Student: Which surface of the ferric uptake regulation protein does this antibody Fv cover? Here are the sequences.

Target: MEKFNNIAQLKDSGLKVTGPRLKILDLFETHAEEHLSAEDVYRILLEEGVEIGVATIYRVLTQFEQAGILQRHHFETGKAVYELDKGDHHDHIVCVKCGEVTEFHNPEIEALQDKIAEENGYRIVDHALYMYGVCSDCQAKGKR

Starting Fv: VH: EVTLKESGPALVKPTQTLTLTCTFSGFSLSTDDVGFGWIRQPPGKALEWLANIFLDDIKQYNPSLKNRLTISKDTSKNQVVLTMTNMDPVDTATYYCARGYNWAFDVWGQGTMVTVSS VL: DIQMTQSPSSLSASVGDRVTITCLASEDVYKVLAWYQQKPGKAPKLLIYAASKLQSGVPSRFSGSGSGTDYTLTISSLQPEDFATYYCQQYLNLPLTFGGGTKVEIK

The two are predicted to dock like this:
């Protein structure tokens, strides 16, 4: 079902349909809740027996970000990661020990951000909130 | 036959901006998977990757230097250009341009030595 | 960043010797690794890509092997023209990084 929708999605985004683009788009749709680096994409495809060069993967990820298919994040703890562009705003908590990413949205935090901006003479047009901590699994292993 | 040749100043003063040009022949910038990179080598030291550019204008920079580097191409002249700002004596090196597929560099220029001193 | 550590930093060998050079990556590079040869005053030359694939025009005495973090360049019978410095390079992830080099000298 989704494979034919992917052909249409690539065309609607102004991208030529290629094997690598279809394969990578399908990969993100089957991993829709994950944040994946180019290395992660390469590793997953390699485990599936698919050979796509790493530079090709980086180029495709960049093209998908530019076309609005993917959203790119560059967390302070590591390399750039990508996810499907869901069209909604959310914030991130990153585990500094294992790299686990938790997404959240809290209207009270959004209201405080607006209040702070107004108090300083600004109107918010965009923002990104990244928090860095230690996840419960890593705390259980004695990592602080 | 594919060839690459670097050109630019041999001597640059600290704080100045370096501009290096790579002129290529024996192929065109018509192949999407062909990329060009800049790599430098300080005297007696290891190679350091600086930047890449592909035909589709996708650009990549070494993050330790990203605020100082700009890479561009001029397809009408078969040229790739690297600009590096705020030069310092530690940037003294031989600068190579190279062609690559998937970030392995299969054709290199002879390199150009750039000395940064007052 | 993926750090590449080469060993040894230098070695002495005679024509006809089998030479082995090691490259250790700080994390798994999934065989996305190249080897280069560089002679004094010359640009590097690609020998091996994808850890084990021989570049066109490179003599068959050169071979690459390894997986995970551990990679090896082997010269099965050293020739006079093989006295040079050898570099490994990972190209799995940005920034692209090279090893410190291994100088192969005449004994």
């Amino acid at each position: 079902m989704e494979k034919f929708n992917n052909i249409a999605q690539l065309k609607d985004s102004g991208l030529k349909v290629t094997g690598p683009r279809l394969k990578i788009l399908d990969l993100f749709e089957t991993h829709a809740e994950e944040h994946l680096s180019a290395e992660d994409v390469y590793r997953i495809l390699l485990e599936e027996g698919v050979e796509i060069g790493v530079a090709t993967i980086y180029r495709v990820l960049t093209q998908f970000e530019q076309a609005g298919i993917l959203q790119r994040h560059h967390f302070e703890t590591g390399k750039a990661v990508y996810e499907l562009d869901k069209g909604d705003h959310h914030d991130h908590i990153v585990c500094v020990k294992c790299g686990e990413v938790t997404e959240f949205h809290n209207p009270e935090i959004e209201a405080l951000q607006d209040k702070i901006a107004e108090e300083n003479g600004y109107r918010i047009v965009d923002h990104a909130l990244y928090m860095y901590g230690v996840c419960s699994d890593c705390q259980a292993k004695g990592k602080r | 036959e594919v060839t690459l040749k670097e050109s630019g100043p041999a001597l640059v003063k600290p704080t100045q901006t370096l501009t290096l040009t790579c002129t290529f022949s024996g192929f065109s910038l018509s192949t999407d998977d062909v990329g060009f990179g800049w790599i430098r080598q300080p005297p007696g030291k290891a190679l350091e990757w600086l930047a890449n550019i592909f035909l589709d204008d996708i650009k990549q920079y070494n993050p330790s230097l990203k605020n100082r580097l700009t890479i561009s191409k001029d397809t009408s002249k078969n040229q790739v250009v690297l600009t590096m700002t705020n030069m310092d004596p530690v940037d003294t090196a031989t600068y190579y341009c190279a062609r690559g597929y998937n970030w392995a560099f299969d054709v290199w220029g002879q390199g150009t030595m750039v000395t940064v001193s007052s | 960043d993926i750090q590449m550590t080469q060993s040894p930093s230098s070695l002495s060998a005679s024509v006809g010797d089998r030479v082995t050079i090691t490259c250790l990556a700080s994390e798994d590079v999934y065989k996305v690794l190249a080897w280069y040869q560089q002679k004094p005053g010359k640009a590097p030359k690609l020998l091996i890509y994808a850890a084990s694939k021989l570049q066109s025009g490179v003599p068959s005495r050169f071979s690459g092997s390894g997986s995970g973090t551990d990679y090896t360049l082997t010269i099965s019978s050293l020739q006079p023209e093989d006295f040079a410095t050898y570099y490994c390079q990972q190209y799995l992830n940005l920034p692209l990084t090279f090893g410190g080099g291994t100088k192969v000298e005449i004994k």

Tutor: A mostly helical patch, including Glu39, Tyr42 and residues from Gly53 to Gln63. Numbering is sequential along each chain. I label antibody residues heavy or light; the rest are the target's. All structures and binding effects here are computed, not measured. Each step builds on the best design so far, the reference.

Student: What does heavy Trp103Phe do? The tryptophan rests against Val54, Ala55 and Tyr58.

Tutor: The variant is expected to be a stronger binder and becomes the reference. Phenylalanine keeps those contacts, so the smaller ring may fit this hydrophobic patch better. Heavy Asp32 gains a salt bridge to Arg59, heavy Asn102 shifts its hydrogen bonds from Thr56 to the Val54 and Ala55 backbone, and light Asn93 loses its bond to Tyr58.

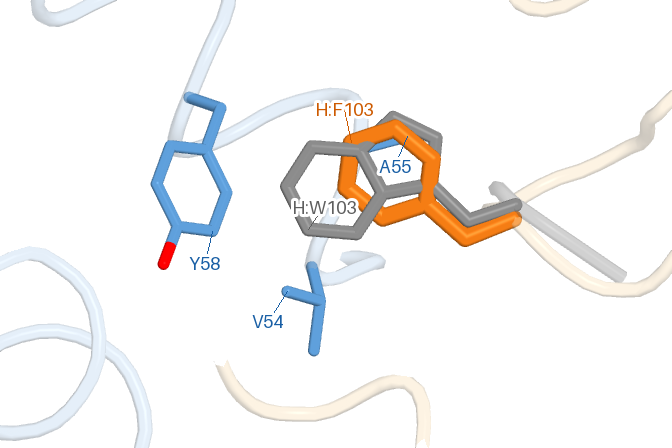
Heavy Trp103Phe beside Val54, Ala55 and Tyr58, with the old side chain gray, the new orange and target residues blue. Throughout, dashed lines are the polar contacts of just the one model drawn; a bond that most other predictions lack is treated as absent in the text.

Student: Next come heavy Asp56Phe and Phe103Trp with light Leu92Arg and Asn93Gly. What do the old residues touch?

Tutor: Heavy Asp56 bonds to Arg59 and Gln63, heavy Phe103 covers the hydrophobic patch, light Leu92 meets Glu39 and Tyr42, and light Asn93 hydrogen-bonds to Glu39. The combination badly underperforms in silico, with no reliable placement. Losing the aspartate's salt bridge may contribute.

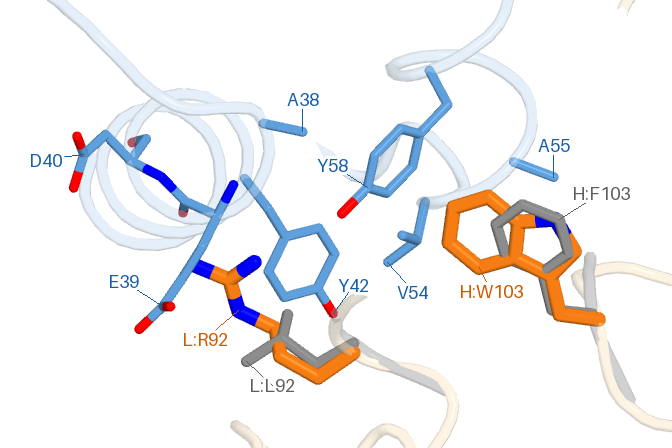
Heavy Phe103Trp and light Leu92Arg, overlaid on the reference pose near Glu39, Tyr42 and Tyr58.

Student: And heavy Phe54Ile with light Tyr30Glu, Leu92Phe and Asn93Lys?

Tutor: Heavy Phe54 lies against Ala55 and Arg59, light Tyr30 against Arg43 and Leu46, and the other two against Glu39. This is expected to be a far weaker binder. Its pose is uncertain, but removing two aromatic rings plausibly costs packing.

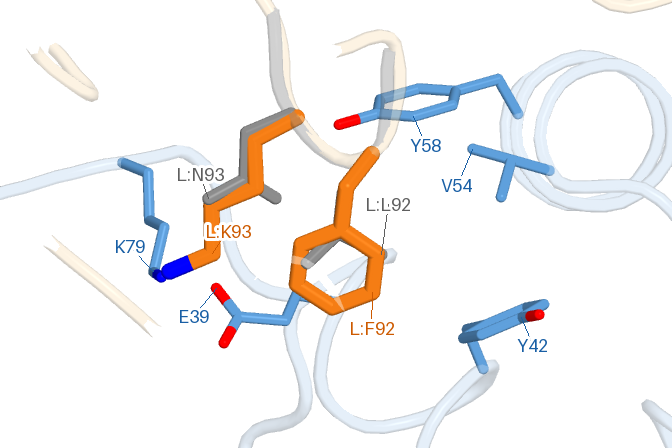
Light Leu92Phe and Asn93Lys, overlaid on the reference pose near Glu39, Tyr42 and Tyr58.

Student: What about light Leu94Val alone? The leucine touches Tyr58 and hydrogen-bonds to it through its backbone.

Tutor: It underperforms in silico and is dropped. Both interactions survive, light Tyr30 gains Tyr42, and light Asn93 trades packing against Glu39 for a bond to Tyr58. These contacts don't explain the loss; perhaps the shorter valine covers the ring less well.

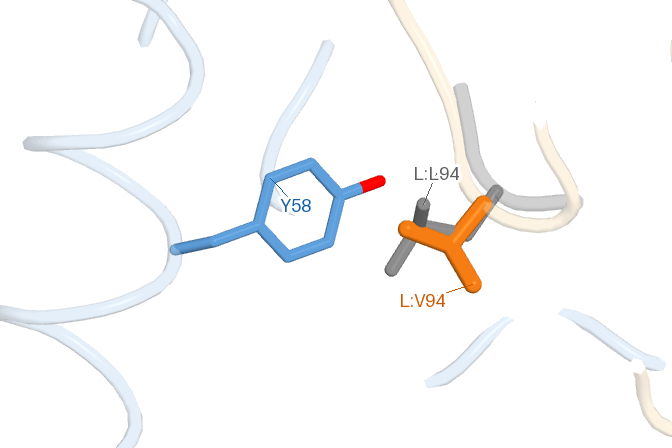
Light Leu94Val beside Tyr58.

Student: The next step pairs heavy Gly35Leu, at a position without lasting target contact, with light Asn93Lys, replacing the hydrogen-bond partner of Glu39.

Tutor: The pair outperforms the reference in silico and replaces it. The lysine forms a salt bridge with Glu39, while the leucine makes no consistent target contact. This step alone cannot separate their effects.

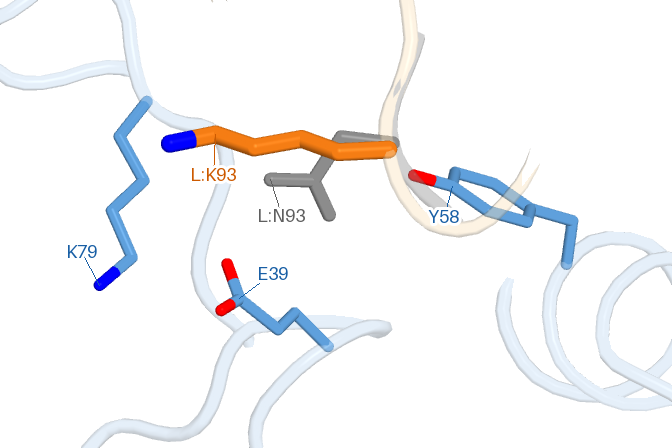
Light Asn93Lys with Glu39, Tyr58 and Lys79.

Student: How about heavy Asp56Lys and Phe103Met with light Tyr30Glu and Leu94Trp?

Tutor: The old residues' partners include Arg59, the hydrophobic patch, Arg43 and Tyr58, respectively. A much weaker binder is expected, and no dependable pose emerges. A lysine facing Arg59 could turn attraction into repulsion, though any of the substitutions may matter.

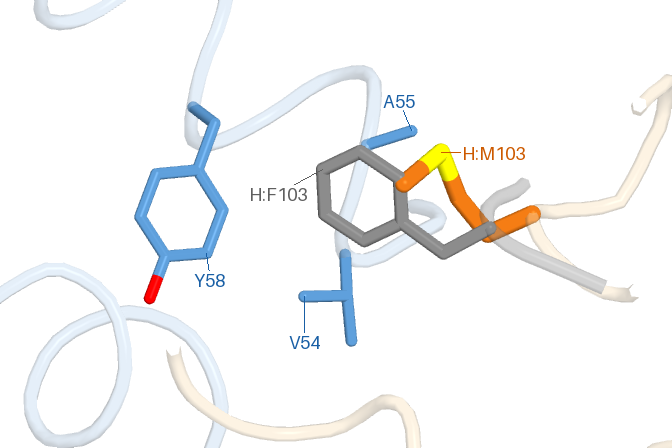
Heavy Phe103Met, overlaid on the reference pose near Val54, Ala55 and Tyr58.

Student: Then heavy Asp56Glu and Asn102Val with light Tyr30Phe and Leu92Lys?

Tutor: The heavy residues bond to Arg59, Gln63 and the Val54 and Ala55 backbone; the light ones line the helix from Glu39 to Leu46. In silico, the variant underperforms by a wide margin. Its contacts are unresolved, but valine's side chain cannot make asparagine's hydrogen bonds, which may be part of the cost.

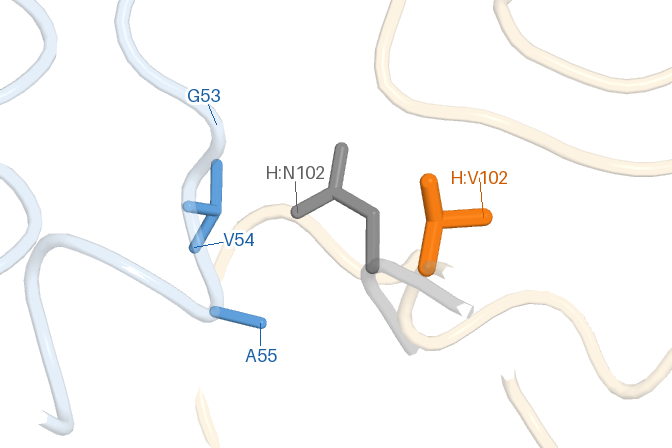
Heavy Asn102Val, overlaid on the reference pose near Gly53, Val54 and Ala55.

Student: What of heavy Ile58Val and Phe103Arg with light Val32Ile and Ser52Asp?

Tutor: Heavy Ile58 contacts Arg59, Thr62 and Gln63, and heavy Phe103 the hydrophobic patch. Light Val32 meets Tyr42 and Val54, while light Ser52 has no regular partner. This is expected to be a far weaker binder, with no trustworthy pose. Putting charged arginine on a nonpolar surface is one suspect.

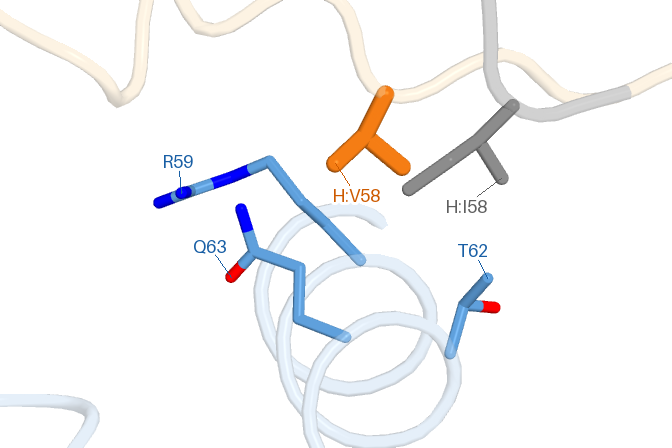
Heavy Ile58Val beside Arg59, Thr62 and Gln63.

Student: Next is heavy Asn102Thr with light Tyr91Trp, Leu92Ile and Lys93Gln.

Tutor: The asparagine holds the target's backbone, the tyrosine grazes Val54, the leucine touches Glu39 and Tyr42, and the lysine pairs with Glu39. The set greatly underperforms in silico. Without a clear pose, I can only suggest that threonine reaches the backbone poorly or tryptophan crowds the interface.

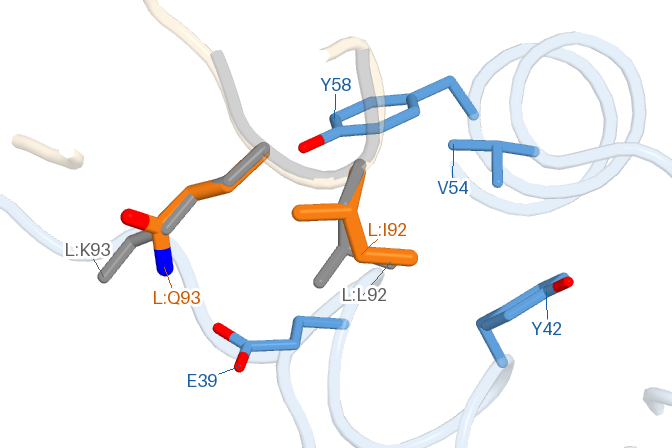
Light Leu92Ile and Lys93Gln, overlaid on the reference pose near Glu39, Tyr42 and Tyr58.

Student: What happens with light Lys93Asn alone, reverting the residue that forms the Glu39 salt bridge?

Tutor: Predicted binding is about the same, so the reference keeps lysine. Asparagine again touches and hydrogen-bonds to Glu39. The salt bridge therefore seems dispensable, which points to heavy Gly35Leu as the source of the earlier gain. Target contacts don't explain that; the leucine may support the antibody's own loops.

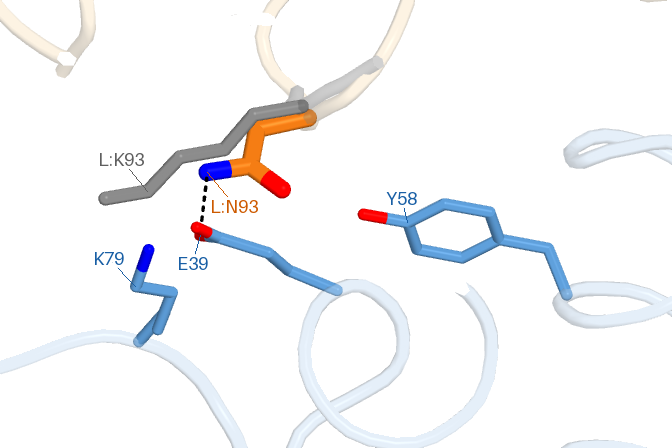
Light Lys93Asn with Glu39, Tyr58 and Lys79.

Student: And light Glu27Ala, Tyr30Trp, Leu92Asn and Leu94Phe?

Tutor: The glutamate sits near the like-charged Glu39, the tyrosine meets Arg43 and Leu46, and the leucines cover Glu39, Tyr42 and Tyr58. The result is expected to be a much weaker binder and cannot be placed reliably. Disturbed packing may outweigh any relief of repulsion.

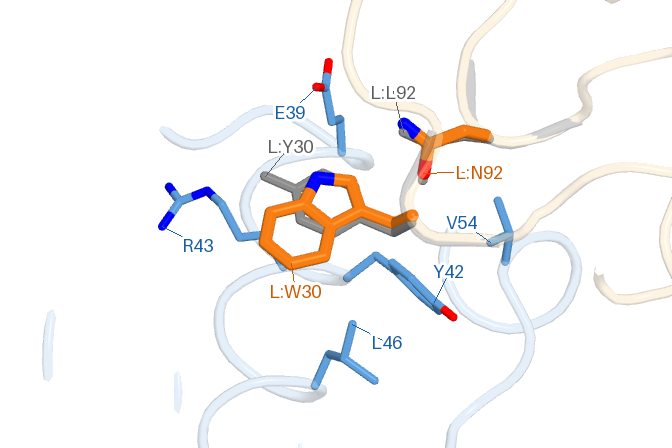
Light Tyr30Trp and Leu92Asn, overlaid on the reference pose near Glu39, Tyr42, Arg43 and Leu46.

Student: What about heavy Asp33Glu? In the reference, the aspartate hydrogen-bonds to Thr56.

Tutor: It performs about equally in silico, and aspartate stays. Glutamate keeps the bond and adds packing against Thr56, so the extra length appears tolerated without helping.

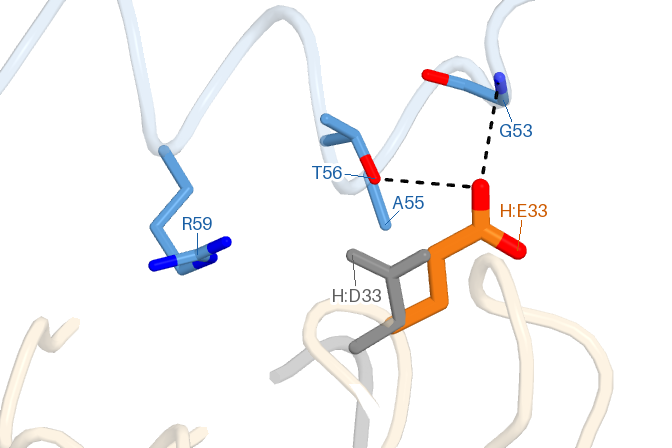
Heavy Asp33Glu with Gly53, Ala55, Thr56 and Arg59.

Student: Then heavy Tyr101Glu and Asn102Asp with light Leu92Ile and Lys93Asn?

Tutor: Heavy Tyr101 has no persistent target contact, while heavy Asn102 touches Gly53 and bonds to the Val54 and Ala55 backbone. Light Leu92 meets Glu39 and Tyr42, and light Lys93 pairs with Glu39. This variant outperforms the reference in silico, and all four substitutions carry forward.

The aspartate and isoleucine keep their predecessors' contacts, the asparagine bonds to Glu39, and the glutamate still lacks a partner. Light Tyr30 gains Glu39 and loses Leu46. A carboxylate may suit the backbone NH groups exposed where a helix begins, though no variant isolates it. Light Leu92Ile also appears in an earlier losing set, so a combination's loss need not condemn each member.

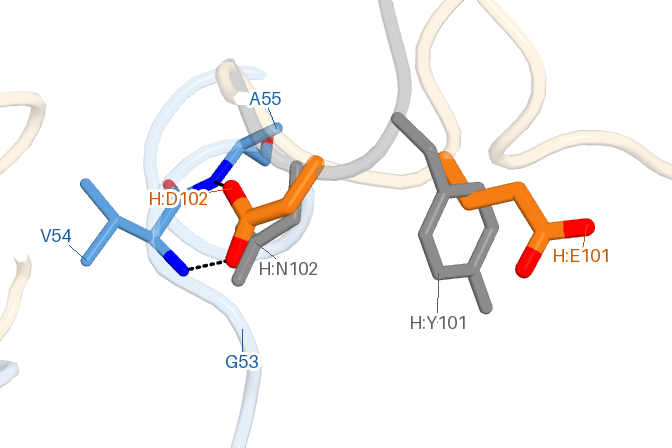
Heavy Asn102Asp and Tyr101Glu with Gly53, Val54 and Ala55.

Student: How about heavy Ile58Ser and Gln60Val with light Tyr91Leu and Leu94Ile?

Tutor: Heavy Ile58 spans Arg59, Thr62 and Gln63, and light Leu94 holds Tyr58. Heavy Gln60 and light Tyr91 only brush Tyr58 and Val54, respectively. The variant underperforms severely in silico, with no settled pose. Small, polar serine probably gives up isoleucine's packing, though the blame may be shared.

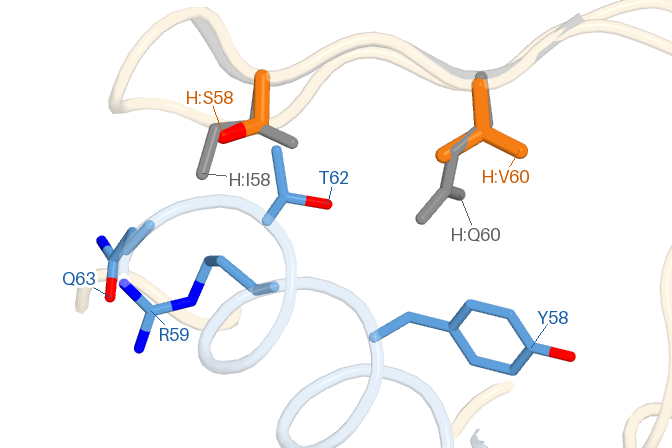
Heavy Ile58Ser and Gln60Val, overlaid on the reference pose near Tyr58, Arg59, Thr62 and Gln63.

Student: Which design is best overall?

Tutor: The one with heavy Gly35Leu, Tyr101Glu, Asn102Asp and Trp103Phe, plus light Leu92Ile. It is expected to be a far stronger binder than the start, with moderate confidence in its modelled interface.

Final Fv: VH: EVTLKESGPALVKPTQTLTLTCTFSGFSLSTDDVLFGWIRQPPGKALEWLANIFLDDIKQYNPSLKNRLTISKDTSKNQVVLTMTNMDPVDTATYYCARGEDFAFDVWGQGTMVTVSS VL: DIQMTQSPSSLSASVGDRVTITCLASEDVYKVLAWYQQKPGKAPKLLIYAASKLQSGVPSRFSGSGSGTDYTLTISSLQPEDFATYYCQQYINLPLTFGGGTKVEIK

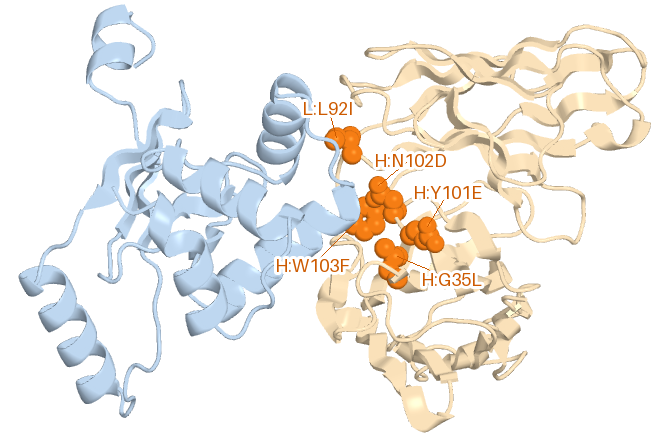
The final complex, with the target pale blue, the binder pale orange and side chains that differ from the start as orange spheres.

Student: So what does this target want from a binder?

Tutor: The predictions favor phenylalanine over tryptophan at heavy 103, against Val54, Ala55 and Tyr58, and a hydrogen-bond acceptor such as aspartate at heavy 102 for the adjacent backbone. The best design surrounds Arg59 with acids at heavy 33 and 56 and hydrophobic side chains at heavy 54 and 58. Light Tyr30, Val32 and Ile92 cover Tyr42, and leucine is favored over valine at light 94, against Tyr58. Light 93 can meet Glu39 with asparagine or lysine, and heavy Leu35 seems to help indirectly.

More tentatively, since the evidence comes from combined substitutions, the predictions argue against positive charge facing Arg59 or the hydrophobic patch, and against stripping hydrogen bonds or packing from several contact positions at once.